User: The target is thymidylate synthase from Bacillales.

Target sequence: MNIVFVLTSTGQELLEMESLDVAGLLAAVKGENVTFPFGSYKYDFHTLDHYLENEVYRQELVIYLKEE

Starting nanobody, numbered sequentially along the chain: QVQLVESGGGVVQTGDSLMLSCTVSGHTSDIRVMGWFRQTPRKQREFVAAINTGNGVTIYGNSVKGRFTVSRDNAKNMVYLRMNSLKPEDTAVYFCAVKLNLRGLWRRSEYYNYWGQGTQVTVSS

Folding the sequences together gives this model.
């Protein structure tokens, strides 16, 4: 599943990745911090978003993060 | 209720520059993102560019990055798309659109709340 980390306050995309273990990822991000080389953030909430690509529904998980 | 009207489209040659404008009117206080999309008859609507109304952060579609610039004039409730180094592949109907919240990725047209009618840009080889 496509995963996109987004800053809640601005809507800016921070990182995009693929995950084969969405449940494990969600458990991990709800821990203490979500850390990248460019900064550390706190989990806020997530949404399962659907969009159309060539008339086919696709999914993406959007993980919203707030600054520490 | 928000209304959007695009202008500035036309016929140009490869390598030319063109600037599109979008006038936004009505209830504009809740607008968080202003974006540009384009549509050709044979393809689904393609994301071009978007700008956050609060902090001015921009994003661009991969096919236009480095050639196009999105900007806004908050006082006039306008958004602009400056298109440089135009190619025949940029030929499309260009739409402006607005989002009333920051949820949903800016490149996903399904999450934009109001749309303009579009302006044609044609780039001759």
């Amino acid at each position: 599943m496509n995963i996109v980390f987004v800053l809640t306050s601005t809507g800016q995309e921070l990182l995009e990745m693929e995950s084969l273990d969405v449940a494990g990822l969600l458990a991990a991000v709800k821990g203490e911090n979500v850390t990248f080389p460019f900064g550390s953030y706190k989990y806020d909430f997530h949404t399962l978003d659907h969009y159309l690509e060539n008339e086919v529904y696709r999914q993406e998980l959007v993980i919203y993060l707030k600054e520490e | 209720q928000v209304q959007l009207v695009e202008s500035g489209g036309g016929v140009v040659q490869t390598g030319d520059s063109l600037m599109l404008s979008c006038t936004v009117s009505g209830h504009t206080s809740d607008i968080r993102v202003m974006g540009w999309f384009r549509q050709t008859p044979r393809k689904q609507r393609e994301f071009v560019a978007a700008i956050n109304t609060g902090n001015g952060v921009t994003i661009y579609g991969n096919s236009v990055k480095g050639r196009f610039t999105v900007s806004r004039d908050n006082a006039k409730n306008m958004v602009y798309l400056r298109m440089n180094s135009l190619k025949p592949e940029d030929t499309a109907v260009y739409f402006c659109a607005v989002k009333l919240n920051l949820r949903g990725l800016w490149r996903r047209s399904e999450y934009y709340n109001y749309w303009g009618q579009g302006t044609q840009v044609t780039v001759s080889s």

Expert: All structures and effects on binding here are a prediction model's estimates, and none is measured.

User: Does Asn55Ser in the binder make its association with the target less stable?

Expert: Yes, predicted association becomes less stable. Both asparagine and serine at this CDR2 position only graze target Thr10. Binder Val57 and Trp106 even gain contact with that threonine, so the contacts don't explain the decline. The starting design remains the template, the best so far, on which each candidate is built.

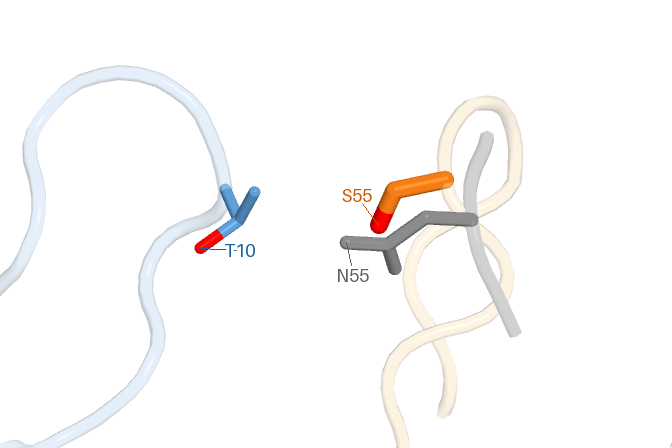
Asn55Ser near target Thr10, with the old side chain gray, the new one orange and target residues blue. Here and below, any dashes link polar atoms that lie close in one sampled model; the description keeps to bonds found in a majority of the models.

User: Do Leu102Glu and Gly104Arg together make a better or a worse binder?

Expert: A far worse binder, by prediction. In the template's CDR3, Leu102 rests against target Thr10 and the backbone of Gly104 hydrogen-bonds to target Tyr64. The candidate has no reliable placement on the target. Charge replacing a nonpolar contact could be responsible, as could bulk replacing glycine.

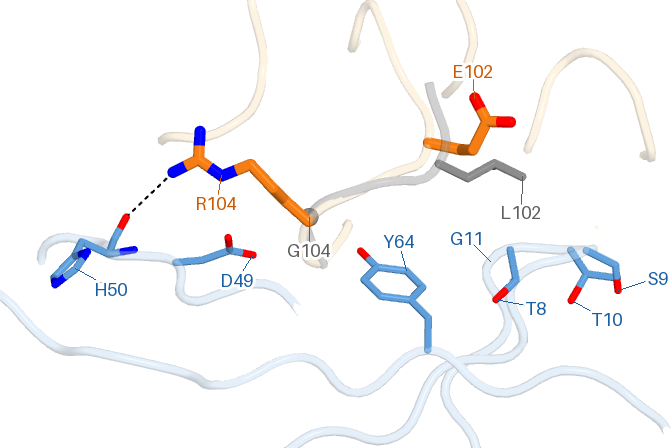
Leu102Glu and Gly104Arg, with target Thr8 to Gly11, Asp49, His50 and Tyr64.

User: Predict the consequence of Gly104Leu with Arg108Ile for target engagement.

Expert: Probably much weaker engagement. Arg108, also in CDR3, lies against target Tyr51 and forms a salt bridge with target Glu60. Isoleucine cannot supply that charge, and leucine may crowd the glycine's place by target Tyr64. The modelled arrangement is too uncertain to show which matters more.

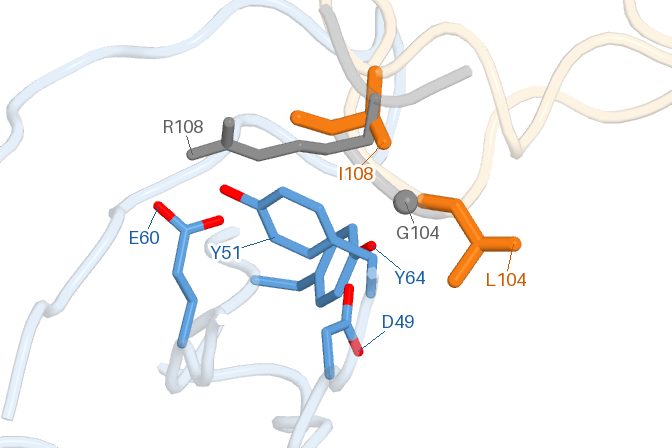
Gly104Leu and Arg108Ile, with target Asp49, Tyr51, Glu60 and Tyr64.

User: How does Gly104Thr alone fare against the target compared with the template?

Expert: It is predicted to fare far worse. The backbone hydrogen bond to target Tyr64 survives, and binder Val57 and Trp106 gain contact with target Thr10, but binder Tyr111 loses contact with target Asp49. I infer that the loop needs glycine's small size or its freedom to adopt unusual backbone angles.

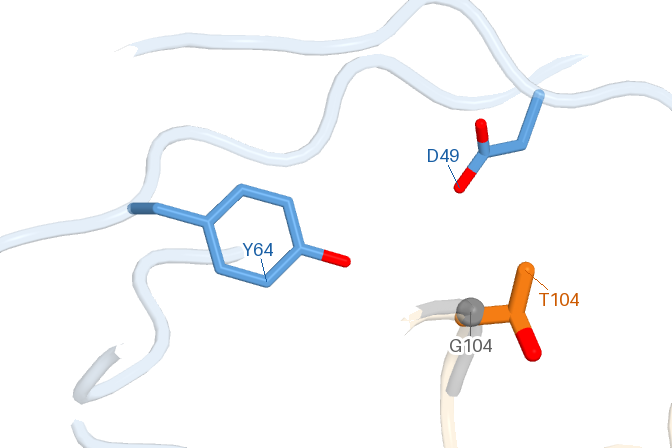
Gly104Thr beside target Asp49 and Tyr64.

User: Do Leu105Phe and Tyr111Leu make the association less stable?

Expert: Yes, much less stable in the prediction, with no dependable binding position. In the template's CDR3, Leu105 nestles among target Val4, Glu13, Glu60 and Val62, while Tyr111 meets target Asp49 and hydrogen-bonds to the backbone of target His50. A rigid ring may suit the first site poorly, or the second may need its ring.

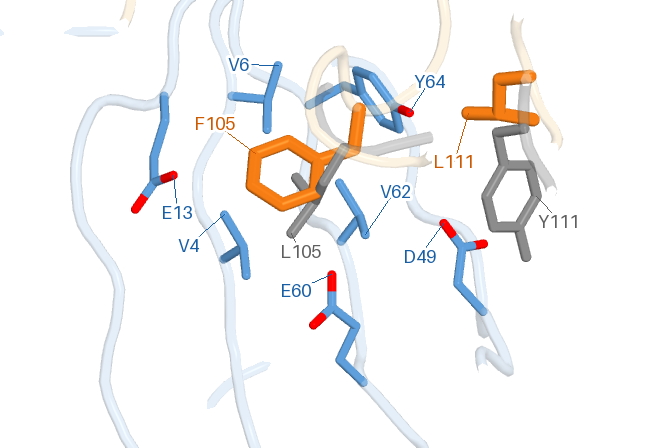
Leu105Phe and Tyr111Leu, with target Val4, Val6, Glu13, Asp49, Glu60, Val62 and Tyr64.

User: Is the binder better or worse with Arg108Trp?

Expert: Far worse, the model suggests, and it cannot place the candidate with confidence. Tryptophan could in principle stack against target Tyr51, but cannot replace the salt bridge to target Glu60. This lone substitution suggests that arginine's charge, its slender reach, or both are important.

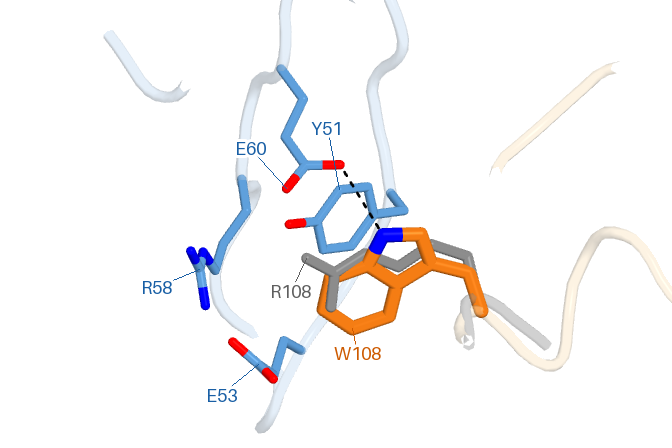
Arg108Trp, with target Tyr51, Glu53, Arg58 and Glu60.

User: What do you predict for engagement with Leu102Arg and Leu105Trp?

Expert: Probably much weaker engagement. The template's leucines contact target Thr10 and the patch around target Val4 and Val62, respectively, whereas the candidate finds no convincing fit. Both replacements are larger and one is charged, so either could disturb the seating of CDR3.

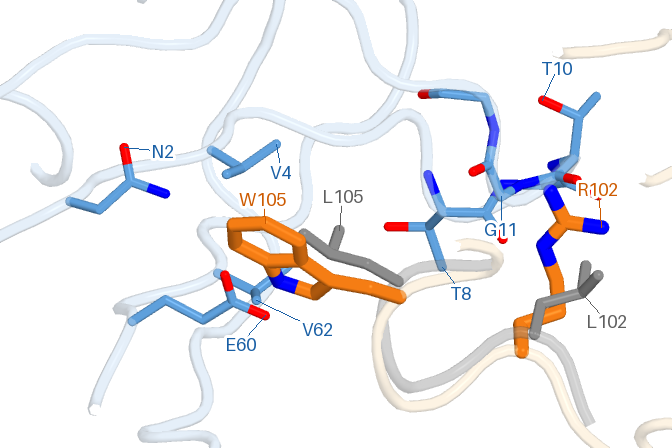
Leu102Arg and Leu105Trp laid onto the template's pose, with target Val4, Thr8 to Gln12, Glu60 and Val62.

User: How does the candidate with Glu110Gln and Tyr111Phe compare with the template?

Expert: It fares better in the prediction and becomes the template. In CDR3, Glu110 touches target Tyr51 and hydrogen-bonds to the backbone of target Leu52. Gln110 instead bonds to the backbone of target His50, taking over from Tyr111, while Phe111 keeps the contact with target Asp49. Binder Arg108 gains a hydrogen bond to target Tyr51, though binder Leu105 loses touch with target Glu60.

Removing a negative charge plausibly suits this acidic surface, and glutamine's amide may make the tyrosine hydroxyl dispensable. Neither substitution can be credited alone.

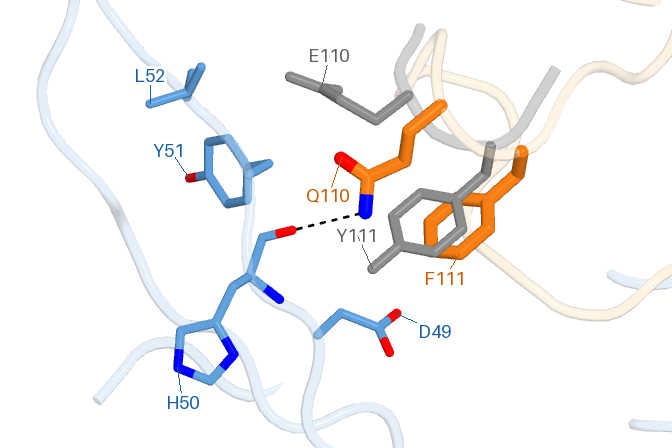
Glu110Gln and Tyr111Phe along target Asp49, His50, Tyr51 and Leu52.

User: Do Asp30Ser and Val57Tyr destabilize the association?

Expert: No, predicted association becomes more stable, and both substitutions enter the template. Position 30 in CDR1 has no consistent target contact before or after. In CDR2, Tyr57 lies against target Gln12 as valine does, and binder Leu105 regains target Glu60. The ring may cover Gln12 more fully, though shedding another negative charge could also help.

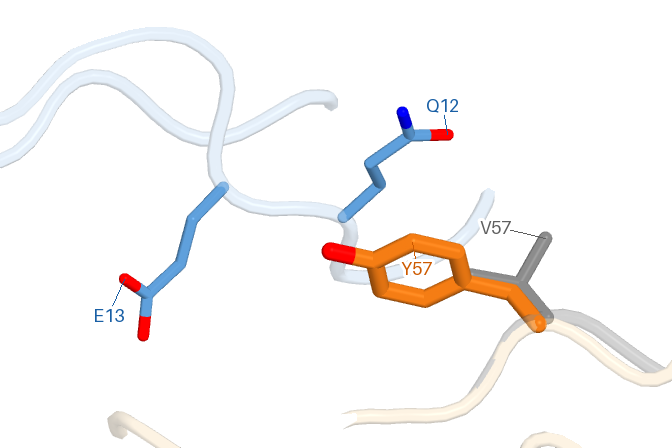
Val57Tyr beside target Gln12 and Glu13.

User: Do Asn52Ala and Arg103Leu give a better or a worse binder?

Expert: Neither; predicted binding stays comparable, and the template is unchanged. Alanine gives up the hydrogen bond from CDR2's Asn52 to the backbone of target Thr10. In CDR3, Leu103 keeps arginine's contact with target Phe45 and adds target Tyr64, while Leu105 slips from target Glu60. Extra nonpolar contact may offset the lost bond, or both changes may matter little.

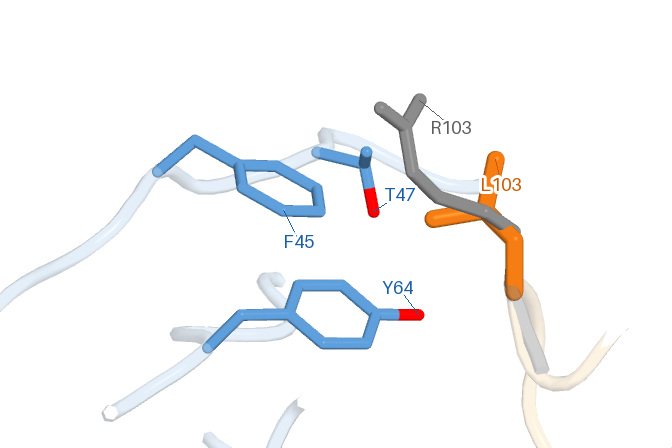
Arg103Leu, with target Phe45, Thr47 and Tyr64.

User: Predict how Leu102Ser with Leu105Arg affects engagement.

Expert: Probably much weaker engagement. Ser102 loses target Thr10. Arg105 still touches target Val4 and forms salt bridges with target Glu13, Glu16 and Glu60, but loses target Val62, and the binder shifts. Despite some new contacts around target Ser9 and Thr10, binder Asn52 and Arg108 lose their hydrogen bonds, and binder Arg107 loses its salt bridge to target Glu16. The new charge pairs apparently cannot make up for the fit the leucines provide.

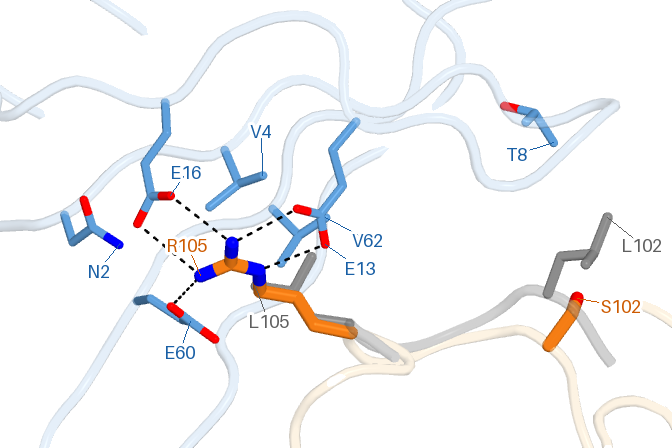
Leu102Ser and Leu105Arg, with target Val4, Thr8, Glu13, Glu16, Glu60 and Val62.

User: How does Leu105Phe with Trp106Tyr fare against the template?

Expert: Far worse, as modelled. Phe105 keeps target Val4 and Glu13 and reaches Val6, but loses Glu60 and Val62. Next along CDR3, Tyr106 covers target Gly11 as tryptophan does and adds a hydrogen bond to the backbone of target Thr10. Binder Arg107 again loses target Glu16. I suspect a poor fit at 105, although the tyrosine could contribute.

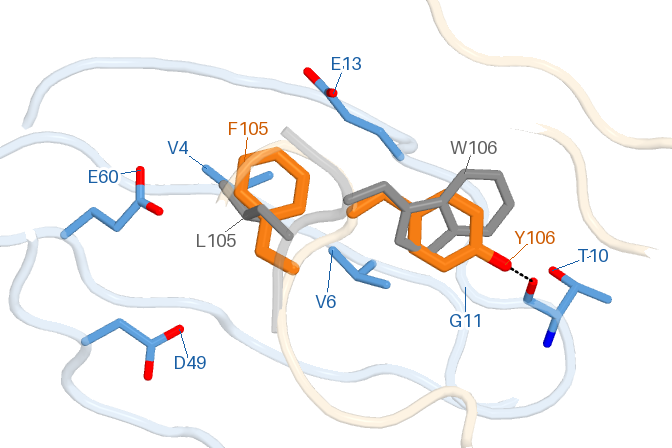
Leu105Phe and Trp106Tyr, with target Val4, Val6, Thr10, Gly11, Glu13 and Glu60.

User: Does Gly104Asp make the association less stable?

Expert: Yes, it is expected to be much less stable. The backbone still bonds to target Tyr64, but the new carboxylate presses against target Asp49, bringing like charges together. Since neutral threonine also does badly, repulsion probably adds to a more basic lack of room or flexibility.

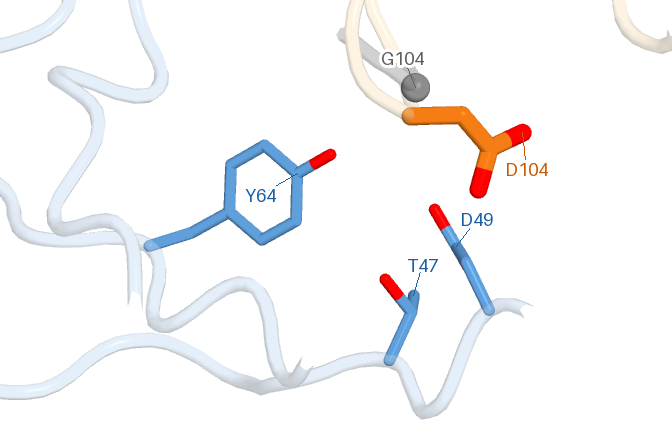
Gly104Asp, with target Thr47, Asp49 and Tyr64.

User: Is the binder better or worse with Tyr57Arg and Arg103Tyr?

Expert: Far worse, by prediction. Arg57 retains the contact with target Gln12, and Tyr103 keeps target Phe45 while adding Tyr64, much as leucine does there. The contacts don't account for so large a drop, and either substitution could be responsible.

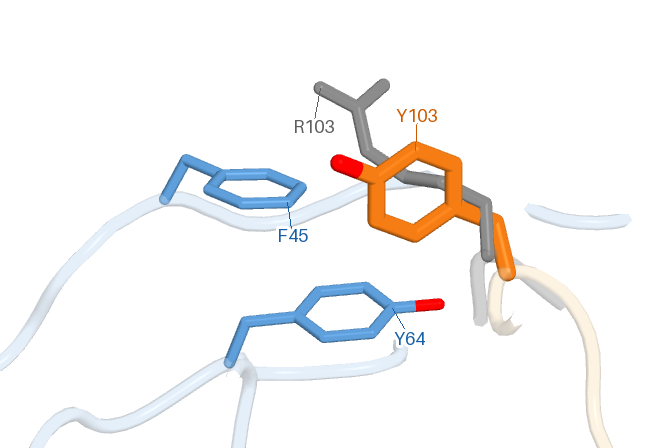
Arg103Tyr beside target Phe45 and Tyr64.

User: What follows for engagement from Leu105Phe with Arg108Gln?

Expert: Probably much weaker engagement, with no trustworthy arrangement of the complex. Glutamine can hydrogen-bond, but is shorter than the arginine that holds target Tyr51 and lacks its charge for target Glu60. Phenylalanine again replaces the leucine at target Val4 and Val62, so two likely anchors are disturbed together.

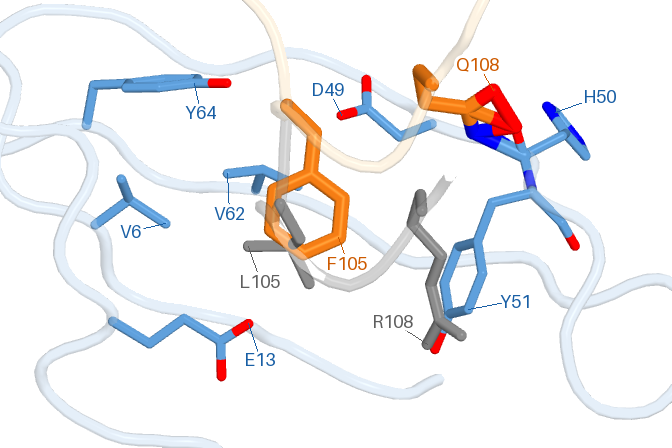
Leu105Phe and Arg108Gln, with target Val6, Glu13, Asp49 to Tyr51, Val62 and Tyr64.

User: How does the candidate with Tyr57Leu and Leu102Met compare?

Expert: It is predicted to fare worse than the template. Leu57 still meets target Gln12, and Met102 still meets target Thr10. With the partners unchanged, the cause is unclear; losing the broad ring or introducing a more flexible chain may loosen the fit.

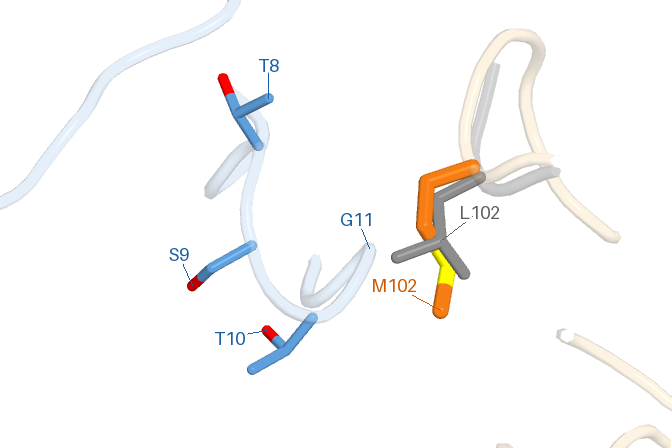
Leu102Met beside target Thr8 to Gly11.

User: Do Tyr57Asn and Leu102His lower the stability of the association?

Expert: Yes, computed stability falls. Asn57 replaces the ring's contact with a hydrogen bond to target Gln12. His102 keeps target Thr10, bonds to its backbone and touches target Gly11, whose backbone also gains a bond from binder Trp106. These polar groups must give up bonds to water first, which may be why extra hydrogen bonds bring no net benefit.

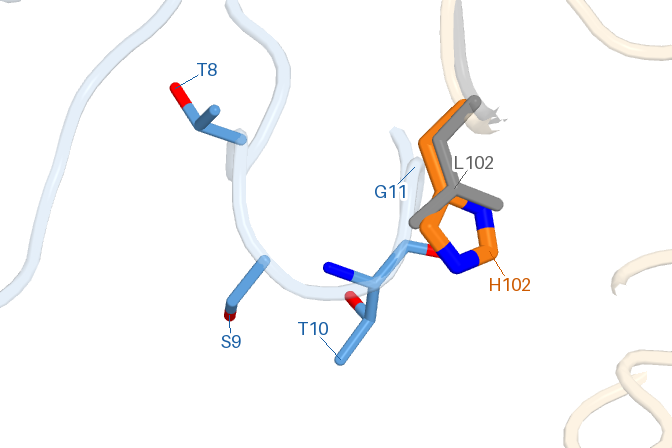
Leu102His beside target Thr8 to Gly11.

User: Do Gly104Leu and Gln110Leu make a better or a worse binder?

Expert: A far worse binder is predicted, and its position on the target is uncertain. The template's Gln110 lies against target Tyr51 and bonds to the backbone of target His50, a bond leucine's side chain cannot make. Yet replacing Gly104 by target Tyr64 may be damaging enough, judging from the single substitutions there.

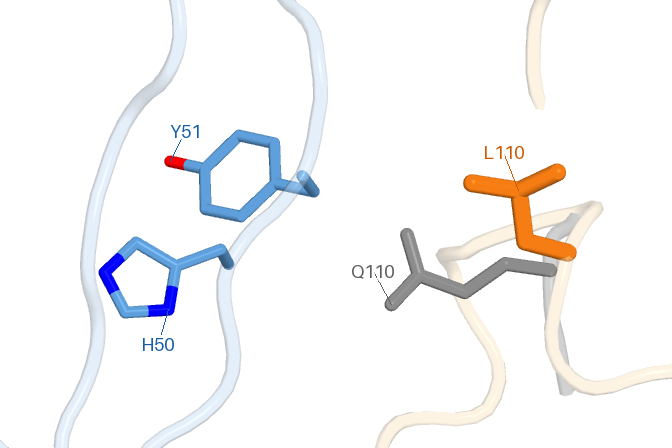
Gln110Leu laid onto the template's pose, with target His50 and Tyr51.

User: Predict the consequence of Trp106Phe for engagement.

Expert: Probably stronger engagement, so this becomes the template. Phenylalanine keeps the contact with target Gly11. Binder Tyr57 gains a hydrogen bond to the backbone of target Glu13, and binder Ile59 now touches that glutamate, while binder Leu105 loses target Glu60. The smaller ring may let CDR2 settle closer. Tyrosine is similar in size, but its poor result comes paired with Leu105Phe, so its own effect is unknown.

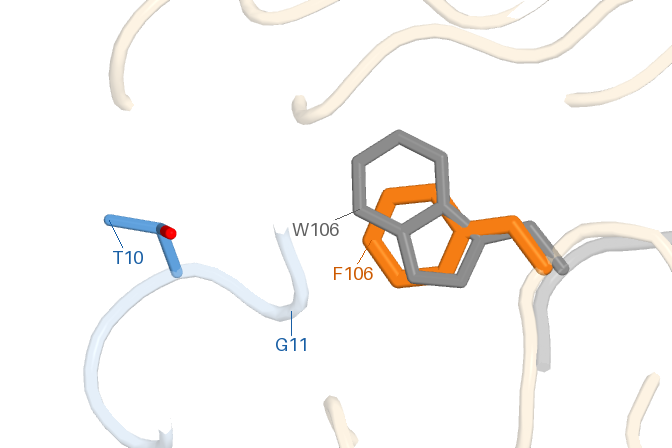
Trp106Phe beside target Thr10 and Gly11.

User: Which design is best overall?

Expert: The one carrying Asp30Ser, Val57Tyr, Trp106Phe, Glu110Gln and Tyr111Phe. It is predicted to bind far better than the starting design, with a confidently modelled interface.

Final sequence: QVQLVESGGGVVQTGDSLMLSCTVSGHTSSIRVMGWFRQTPRKQREFVAAINTGNGYTIYGNSVKGRFTVSRDNAKNMVYLRMNSLKPEDTAVYFCAVKLNLRGLFRRSQFYNYWGQGTQVTVSS

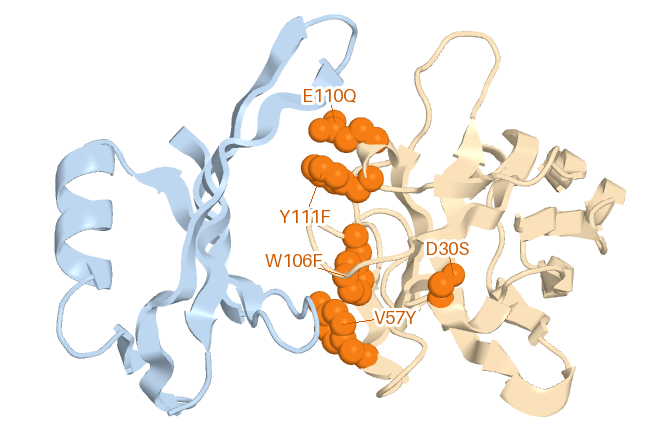
The whole final complex, with the target pale blue, the binder pale orange and side chains that differ from the start as orange spheres.

User: What does this target want from a binder?

Expert: The predictions favor a CDR3 that combines a close nonpolar fit with well-placed positive charge. The clearest preferences are binder Gly104, whose backbone bonds to target Tyr64, and Arg108, which holds target Tyr51 and Glu60. Binder Leu105 at target Val4 and Val62 and Leu102 at target Thr10 also look worth keeping, though their replacements all come in pairs.

Around that core, the predictions favor phenylalanine at 106 over target Gly11, tyrosine at 57 by target Gln12 and Glu13, and neutral Gln110 with Phe111 along target Asp49 to Tyr51. Binder Arg103 meets target Phe45, and Asn52 bonds to target Thr10, though replacing these together with leucine and alanine is tolerated. Binder Arg107 pairs with target Glu13 and Glu16, and framework Gln44 bonds to the backbone of target Leu52 and Asn54; neither is varied.

The predictions argue against adding a side chain at 104, especially an acidic one, putting rings or charge at 105, and replacing Arg108 or Asn55. Extra salt bridges and hydrogen bonds do not appear to compensate for a poorer fit.